Substitutions in a Minibinder Against a Molybdate Transporter ATPase

The target was the ATPase component of an ABC-type molybdate transport system from Echinicola, or possibly one domain of it.

Target sequence: MNKFTGHIKDINSSDQMSLVTIQLQGDVAIQSLVIDTPTTAPYLQKGSPIEVLFKETEVLIGTSVPKNWSIENNIAGHIVAIKPGKLLSRLRIETASGVLVALISTESLTSLALALDMAVVAAIKTNEVMLSPL

Starting binder sequence: DDFLSEKTYKFFKKQAKKSLKKFIELIKKIIKNGDEKDRILAEFTLEQLEVYIYFVKKNEILKALQ

Backbone model:
């Protein structure tokens, strides 16, 4: 499980949804798309302490940020552990906000030639990032 | 490390209930005379529900095996 603590930096609301920007430690920001607004959910306030949670299976790993793509969350780090399996491999990525975990296909691990100490980017869609008020 | 705090667990259970209720309301609206906006919101609402249930159920199973 990926779990990080930060505070709400910005909220952009439309209709029944909000795109929330969270400031994590280490000058890392992450965005979450939620079905709440400041009117319907009191925790949605600028500066509020917040926990972010996302699934290990929803983390994409790349060697760089693609120039043209739709994923808003791109977190730089480097590989500090690899637990290889036959079909699935678990990566631990050291980032400025702490350790991030990705569960990816072993075929992807092999084809990208991912290795310890390698610089990578962890990508996560805004709709896969959950918020919990602190 | 793999457990939700009691506060997060209760909050995600509440959010799951809210998302389920909203999804049902949107489906009823779509059946009647919903538009593309309602279909998009229903899809997103269902995905949010699935993610909340994932964290809630995982936490319950891990606690039961502790």

All structures and changes in binding were predicted by computation, and none was confirmed by measurement.

1. Once Asp1 to Ser, Phe3 to Leu, Glu47 to His and Tyr54 to Trp were introduced into the starting binder, its predicted interaction with the target strengthened. In helix 2, Glu47 had hydrogen-bonded to the target's Asn127 but lay near the like charge of Glu128. His47 bonded to both the Asn127 backbone and Glu128, plausibly replacing repulsion with attraction. Trp54 rested against the target's Lys55, as the tyrosine had. In the N-terminal loop, Ser1 still grazed the target's Met1, while Leu3 lost a backbone hydrogen bond to its Lys3. No substitution could be credited alone, and all four were carried forward in the incumbent, the best design so far.

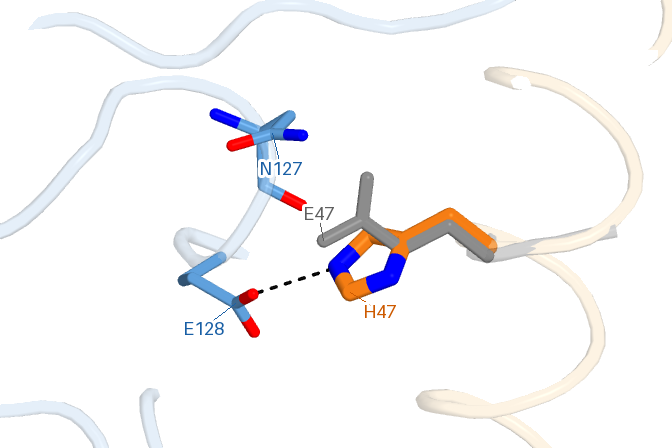
Glu47 to His beside the target's Asn127 and Glu128, with the old side chain gray, the new one orange and target residues blue. These views use one predicted model apiece and draw its polar contacts as dashes; only those that persist from model to model count as bonds in the text.

2. When Thr8 to Ile, Leu41 to Tyr, Tyr52 to Phe and Phe55 to Ser were introduced into the incumbent, predicted binding declined sharply, and the variant could not be placed reliably on the target. Thr8, in helix 1, had hydrogen-bonded to the target's Glu51 and Ser132, which an isoleucine side chain cannot do. Phe55, in helix 2, had covered the target's Met1, Leu53, Phe54, Lys55 and Met130, a patch probably too broad for serine. Either loss could have contributed.

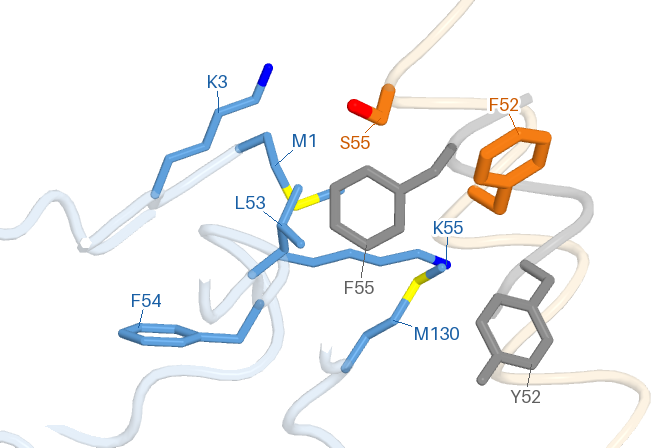
Phe55 to Ser and Tyr52 to Phe, with the target's Met1, Leu53, Phe54, Lys55 and Met130.

3. With Lys22 to Gln and Phe44 to Tyr in place, predicted binding was about the same as for the incumbent, which was retained. Tyr44, in helix 2, kept the phenylalanine's contacts with the target's Leu33 and Asn127. Gln22, in helix 1, lost the lysine's hydrogen bond to the target's Gln16 and only brushed Ile35, suggesting that this bond was dispensable.

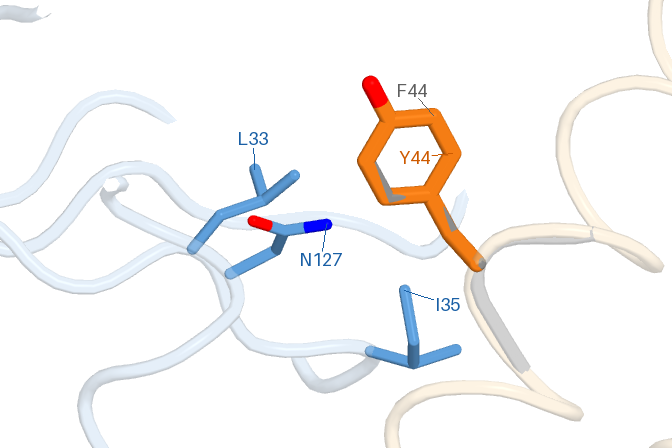
Phe44 to Tyr, with the target's Leu33, Ile35 and Asn127.

4. For binding to the target, Gln15 to Leu with Lys22 to Met was predicted to be highly detrimental, and no dependable complex emerged. These helix 1 residues had hydrogen-bonded to the target's Asp36 and Gln16, respectively, and both replacements were nonpolar. Since variant 3 had tolerated losing the Gln16 bond, suspicion fell on the bond to Asp36, although methionine may have carried its own cost.

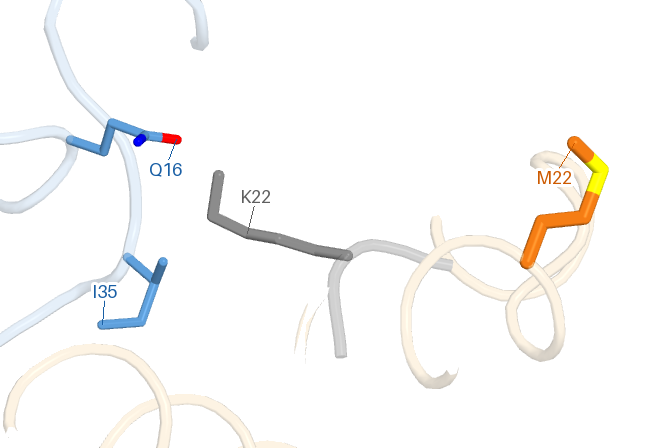
Lys22 to Met, laid onto the incumbent's pose, with the target's Gln16 and Ile35.

5. Against the target, Thr8 to Phe with Phe12 to Tyr made for a much worse binder in the prediction, with no trustworthy binding mode. Phenylalanine put a large ring where a small hydroxyl-bearing residue had bonded to the target's Glu51 and Ser132. One helical turn away, tyrosine added a polar group to a ring that had lain against the target's nonpolar Leu53 and Met130. Crowding or a buried hydroxyl could have been responsible.

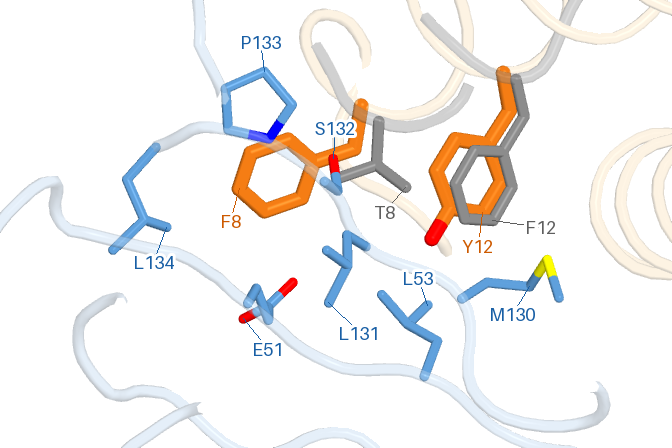
Thr8 to Phe and Phe12 to Tyr, with the target's Glu51, Leu53, Met130 and Ser132.

6. If Asp2 to Pro and Leu3 to Phe were made, the binder was expected to bind far worse. Pro2 skimmed the target's Met1 as the aspartate had, and Phe3 regained the backbone hydrogen bond to the target's Lys3. The binder's Gln48 switched its hydrogen bond from the backbone of the target's Ile35 to that of Asn127. These modest changes did not explain so large a decline.

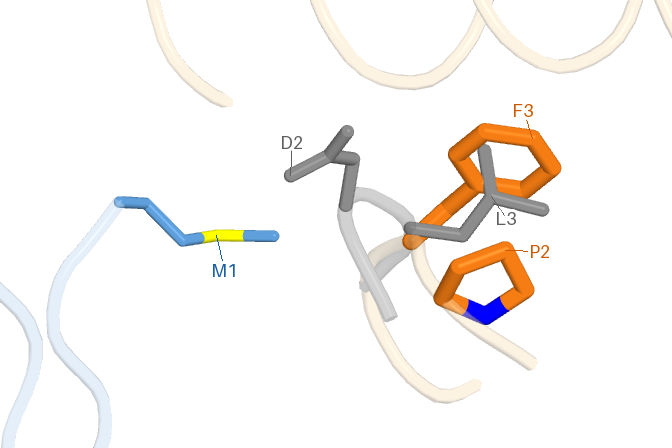
Leu3 to Phe and Asp2 to Pro beside the target's Met1.

7. Once Phe44 to Ala and Val51 to Asn were introduced, the predicted interaction strengthened. Val51, in helix 2, had only leaned against the target's Met130. Asn51 kept that contact and added hydrogen bonds to the target's Lys55, Glu128 and Asn127 backbone. An amide both donates and accepts hydrogen bonds, which probably suited this cluster of mixed charges. Ala44 gave up the target's Leu33 and Asn127 and settled against Ile35, so a ring appeared unnecessary there. Elsewhere, the binder's Leu3 gained a backbone bond to the target's Lys3, while His47 lost its bond to Asn127. Both substitutions were carried forward into the new incumbent, their separate effects unknown.

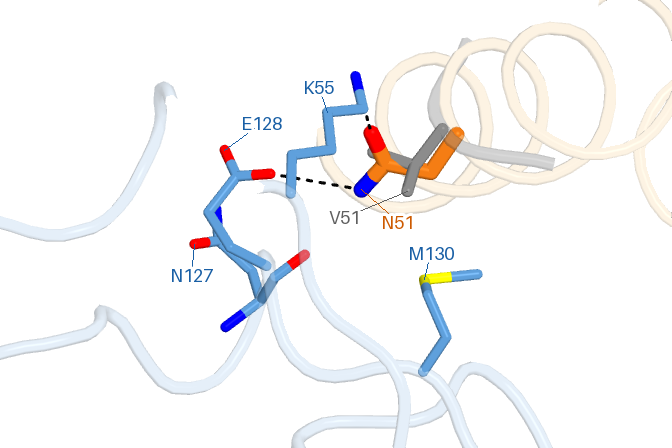
Val51 to Asn among the target's Lys55, Asn127, Glu128 and Met130.

8. When Ser1 to Phe and Trp54 to Arg were introduced into the incumbent, predicted binding fell steeply, leaving the binder's position uncertain. Trp54 had lain along the target's Lys55, so arginine may have exchanged a favorable aromatic contact for repulsion between positive charges. Ser1 had made only glancing contacts, but an effect of the bulky Phe1 could not be excluded.

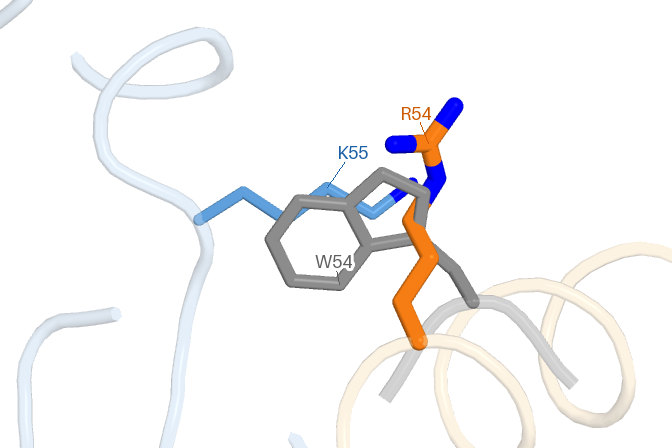
Trp54 to Arg beside the target's Lys55.

9. With Asn51 to Lys and Phe55 to Tyr in place, predicted binding was weaker than for the incumbent. Lys51 still bonded to the backbone of the target's Asn127, but lost the hydrogen bonds to Lys55 and Glu128, perhaps because lysine is longer and can only donate. Tyr55 kept most of the phenylalanine's contacts and added bonds to the backbone of the target's Phe54 and Lys55. Meanwhile, the binder's Thr8 and Phe12 slipped off the target's Leu53. The new bonds apparently did not offset the losses.

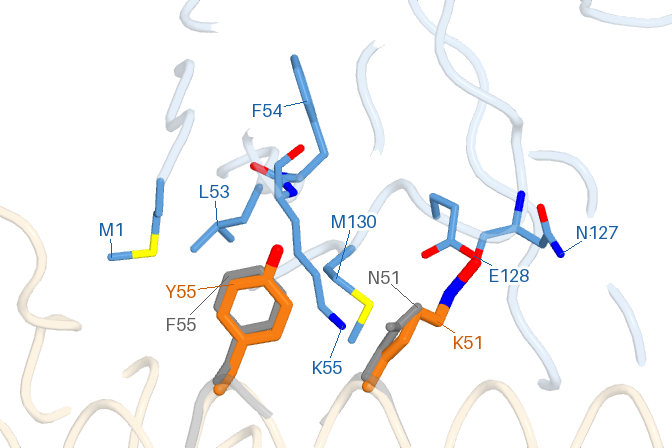
Phe55 to Tyr and Asn51 to Lys, with the target's Leu53, Phe54, Lys55, Asn127 and Glu128.

10. For binding to the target, the combination of Phe11 to Trp, Phe12 to Leu, Gln48 to Lys and Tyr52 to His was predicted to be severely detrimental, and the complex could not be modelled with confidence. In helix 1, Phe11 had nestled against the target's Tyr43, Ser132 and Pro133, and Phe12 against Leu53. In helix 2, Gln48 had bonded to the backbone of the target's Ile35, and Tyr52 had touched Met130. Reshaping these aromatic contacts while adding a charge near Ile35 probably spoiled the fit.

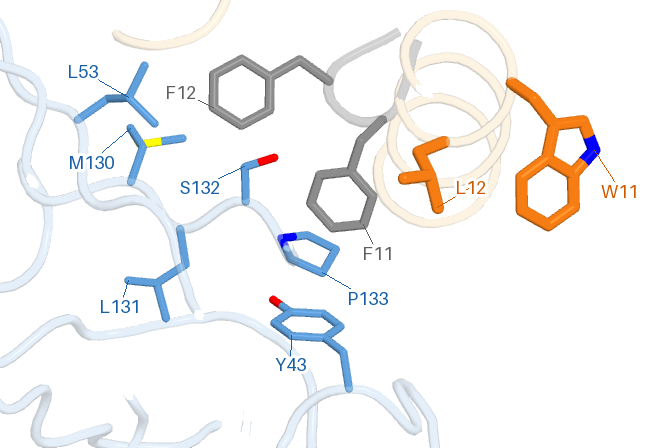
Phe11 to Trp and Phe12 to Leu, laid onto the incumbent's pose, with the target's Tyr43, Leu53, Ser132 and Pro133.

11. Against the target, Leu3 to Phe, Leu4 to Phe, Lys18 to Glu and His47 to Phe made for a far poorer predicted binder. The two loop residues kept their contacts. Lys18, in helix 1, had formed a salt bridge with the target's Asp36 and a hydrogen bond to the Thr40 backbone, whereas Glu18, now of the same charge as Asp36, held no stable contact. Phe47 still touched the target's Asn127 but lost the bond to Glu128. Losing both acidic partners was a plausible cause.

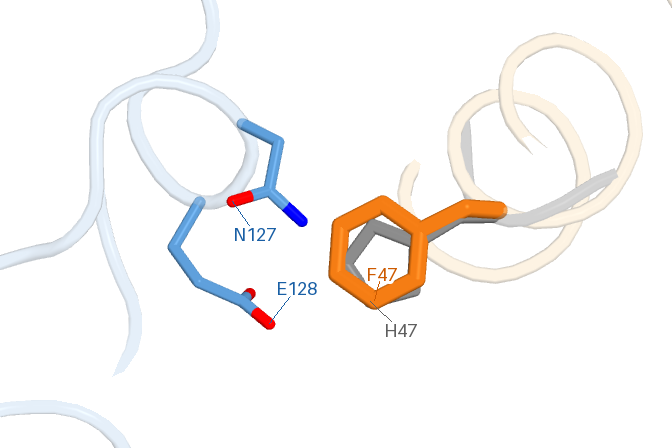
His47 to Phe beside the target's Asn127 and Glu128.

12. If Leu3 to Phe, Lys7 to Asn, Ser19 to Asp and Lys22 to Leu were made, the binder was expected to bind worse. Phe3 kept the loop's backbone bond. In helix 1, Lys7 had lain against the target's Leu134 and bonded to its backbone, while the shorter Asn7 bonded to the Pro133 backbone instead. Asp19 and Leu22 only grazed the target's Ile35, and the bond from position 22 to the target's Gln16 disappeared. Contacts elsewhere were both gained and lost, leaving no clear single cause.

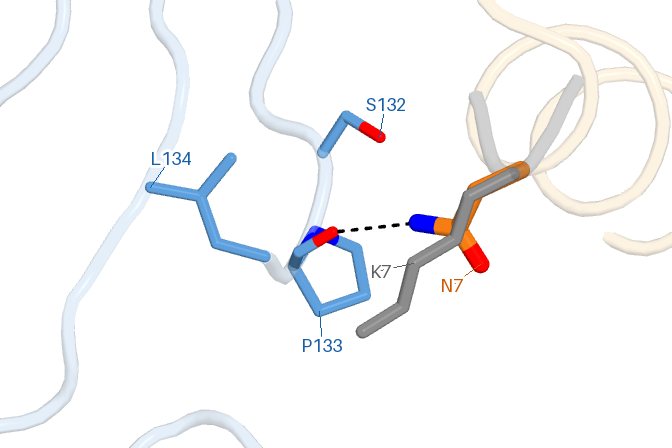
Lys7 to Asn, with the target's Ser132, Pro133 and Leu134.

13. Once Leu3 to Tyr, Lys7 to Ala, Phe12 to Gln and Lys18 to Asn were introduced, the predicted interaction weakened greatly, and no reliable arrangement was found. Alanine was probably too short to reach the target's Leu134, glutamine offered a polar group to its Leu53, and asparagine could not form a salt bridge with its Asp36. Helix 1 thus appeared to lose support along much of its length.

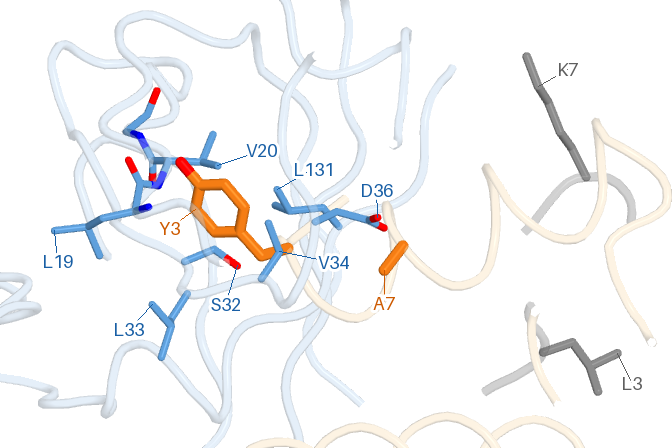
Leu3 to Tyr and Lys7 to Ala, laid onto the incumbent's pose, with target residues including Leu19, Ser32, Leu33, Val34 and Asp36.

14. When Lys18 to His and Phe55 to Ala were introduced into the incumbent, predicted binding declined drastically, with no well-defined placement. Histidine, shorter than lysine and mostly uncharged, was probably a poor partner for the target's Asp36. Alanine removed the ring that had covered the patch around the target's Leu53 and Met130. Each helix may therefore have lost an anchor.

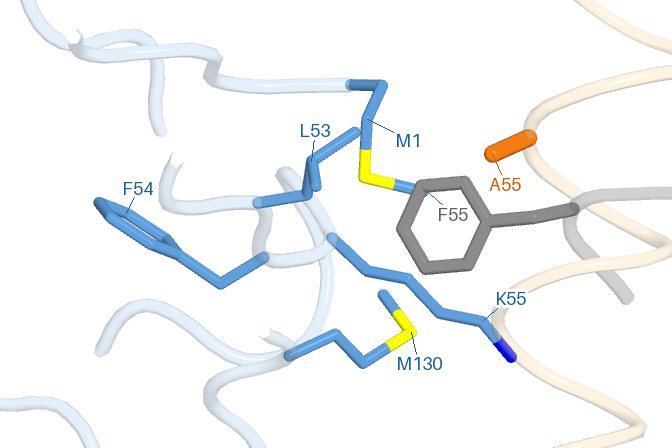
Phe55 to Ala, with the target's Met1, Leu53, Phe54, Lys55 and Met130.

15. With Ser1 to Glu, Thr8 to Asn, Leu41 to Asn and Tyr52 to Phe in place, predicted binding was much weaker than for the incumbent, and the docking was uncertain. Asparagine can hydrogen-bond, but it lacks the branched shape and methyl group that may have fitted Thr8 against the target's Leu53. Leu41, in helix 2, had rested on the target's Gln16, Met17 and Ile35, a largely nonpolar surface probably ill suited to an amide.

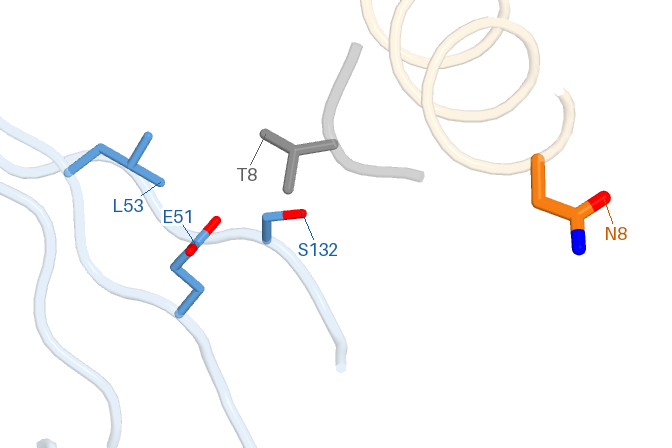
Thr8 to Asn, laid onto the incumbent's pose, with the target's Glu51, Leu53 and Ser132.

16. For binding to the target, Thr8 to Asn, Phe12 to Tyr, Lys18 to Thr and Gln48 to Val were together predicted to be strongly detrimental, and gave no credible complex. Threonine lacked the charge to pair with the target's Asp36, and valine had no amide to bond to the backbone of its Ile35. The other two substitutions had already appeared in much weaker variants, so the cause could not be narrowed down.

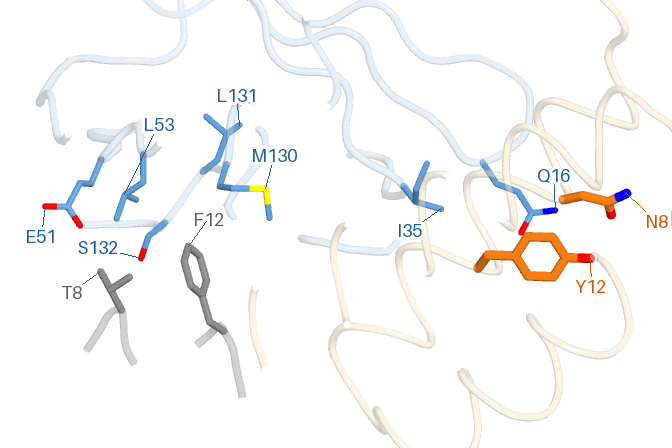
Thr8 to Asn and Phe12 to Tyr, laid onto the incumbent's pose, with the target's Glu51, Leu53, Met130 and Ser132.

17. Against the target, Leu3 to Phe, Leu4 to Ala, Lys18 to Met and Phe55 to His made for a much worse binder in the model. Phe3 kept the backbone bond, but Ala4 no longer reached the target's Met1. Met18, similar to lysine in length but uncharged, made no lasting contact, which suggested that the charge mattered. His55 retained only the target's Met1, so a smaller, more polar ring seemed inadequate for that patch.

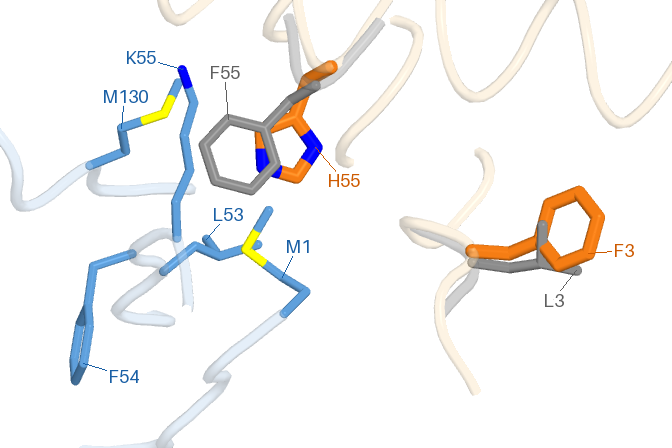
Phe55 to His and Leu3 to Phe, with the target's Met1, Leu53, Phe54, Lys55 and Met130.

18. If Lys7 to Arg, Phe11 to Tyr, Lys18 to Leu and Leu41 to Tyr were made, the binder was expected to bind far worse, and its location on the target became doubtful. The first two substitutions were chemically conservative. Leu18, however, could not pair with the target's Asp36, and Tyr41 may have been too bulky for the surface around the target's Met17 and Ile35.

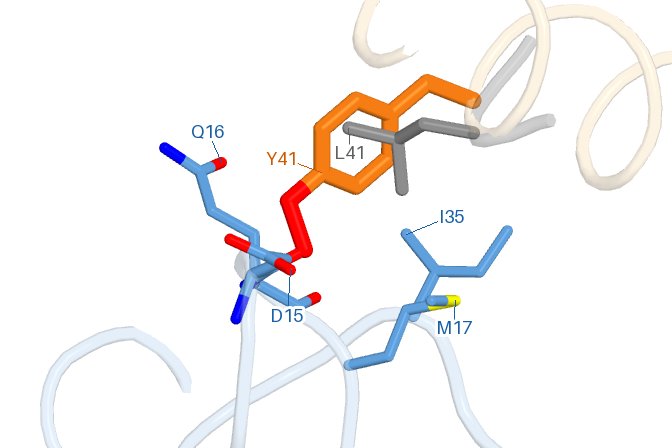
Leu41 to Tyr, with the target's Asp15, Gln16, Met17 and Ile35.

19. Once Phe11 to Tyr, Lys18 to Val, Lys22 to Glu and Leu41 to Tyr were introduced, the predicted interaction weakened markedly, again without a dependable structure. The two tyrosines recurred from variant 18, and valine likewise removed the charge facing the target's Asp36. Glu22 added a negative charge near a part of the target that was already acidic, possibly compounding the loss.

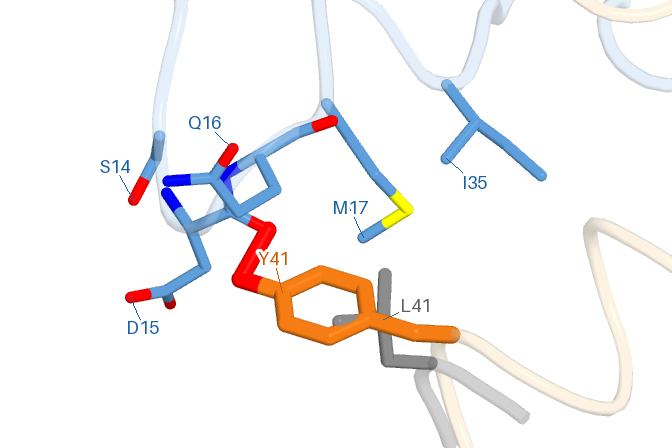
Leu41 to Tyr, with the target's Ser14, Asp15, Gln16, Met17 and Ile35.

The best design overall was variant 7, which carried Asp1 to Ser, Phe3 to Leu, Phe44 to Ala, Glu47 to His, Val51 to Asn and Tyr54 to Trp. Its interface was modelled with confidence, and it was predicted to bind better than the starting design.

Final binder sequence: SDLLSEKTYKFFKKQAKKSLKKFIELIKKIIKNGDEKDRILAEATLHQLENYIWFVKKNEILKALQ

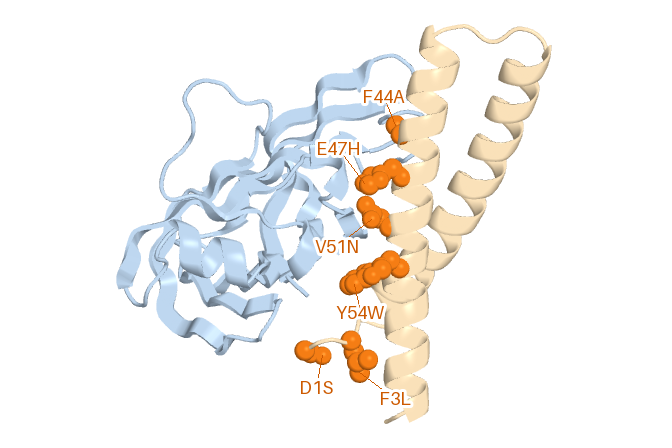
The whole final complex, with the target pale blue, the binder pale orange and side chains that differ from the start as orange spheres.

Because every variant combined substitutions, the preference at any one position remained an inference. On helix 1, the predictions favored a small hydroxyl-bearing Thr8 for the target's Glu51 and Ser132, Phe11 against its Tyr43 and Pro133, and Phe12 against its Leu53. They also favored Gln15 and a positively charged Lys18 facing the target's Asp36, and a long Lys7 reaching its Leu134.

On helix 2, they favored Leu41 and Gln48 around the target's Ile35, His47 and Asn51 as neutral hydrogen-bonding partners for its Asn127, Glu128 and Lys55, an aromatic residue at position 54, and Phe55 over the target's Leu53 and Met130. Positions 22 and 44 appeared more tolerant. The changes to avoid, on these predictions, were removing the charge at position 18, replacing Thr8, making positions 12 or 55 smaller or more polar, and placing like charges opposite the target's Asp36, Glu128 or Lys55.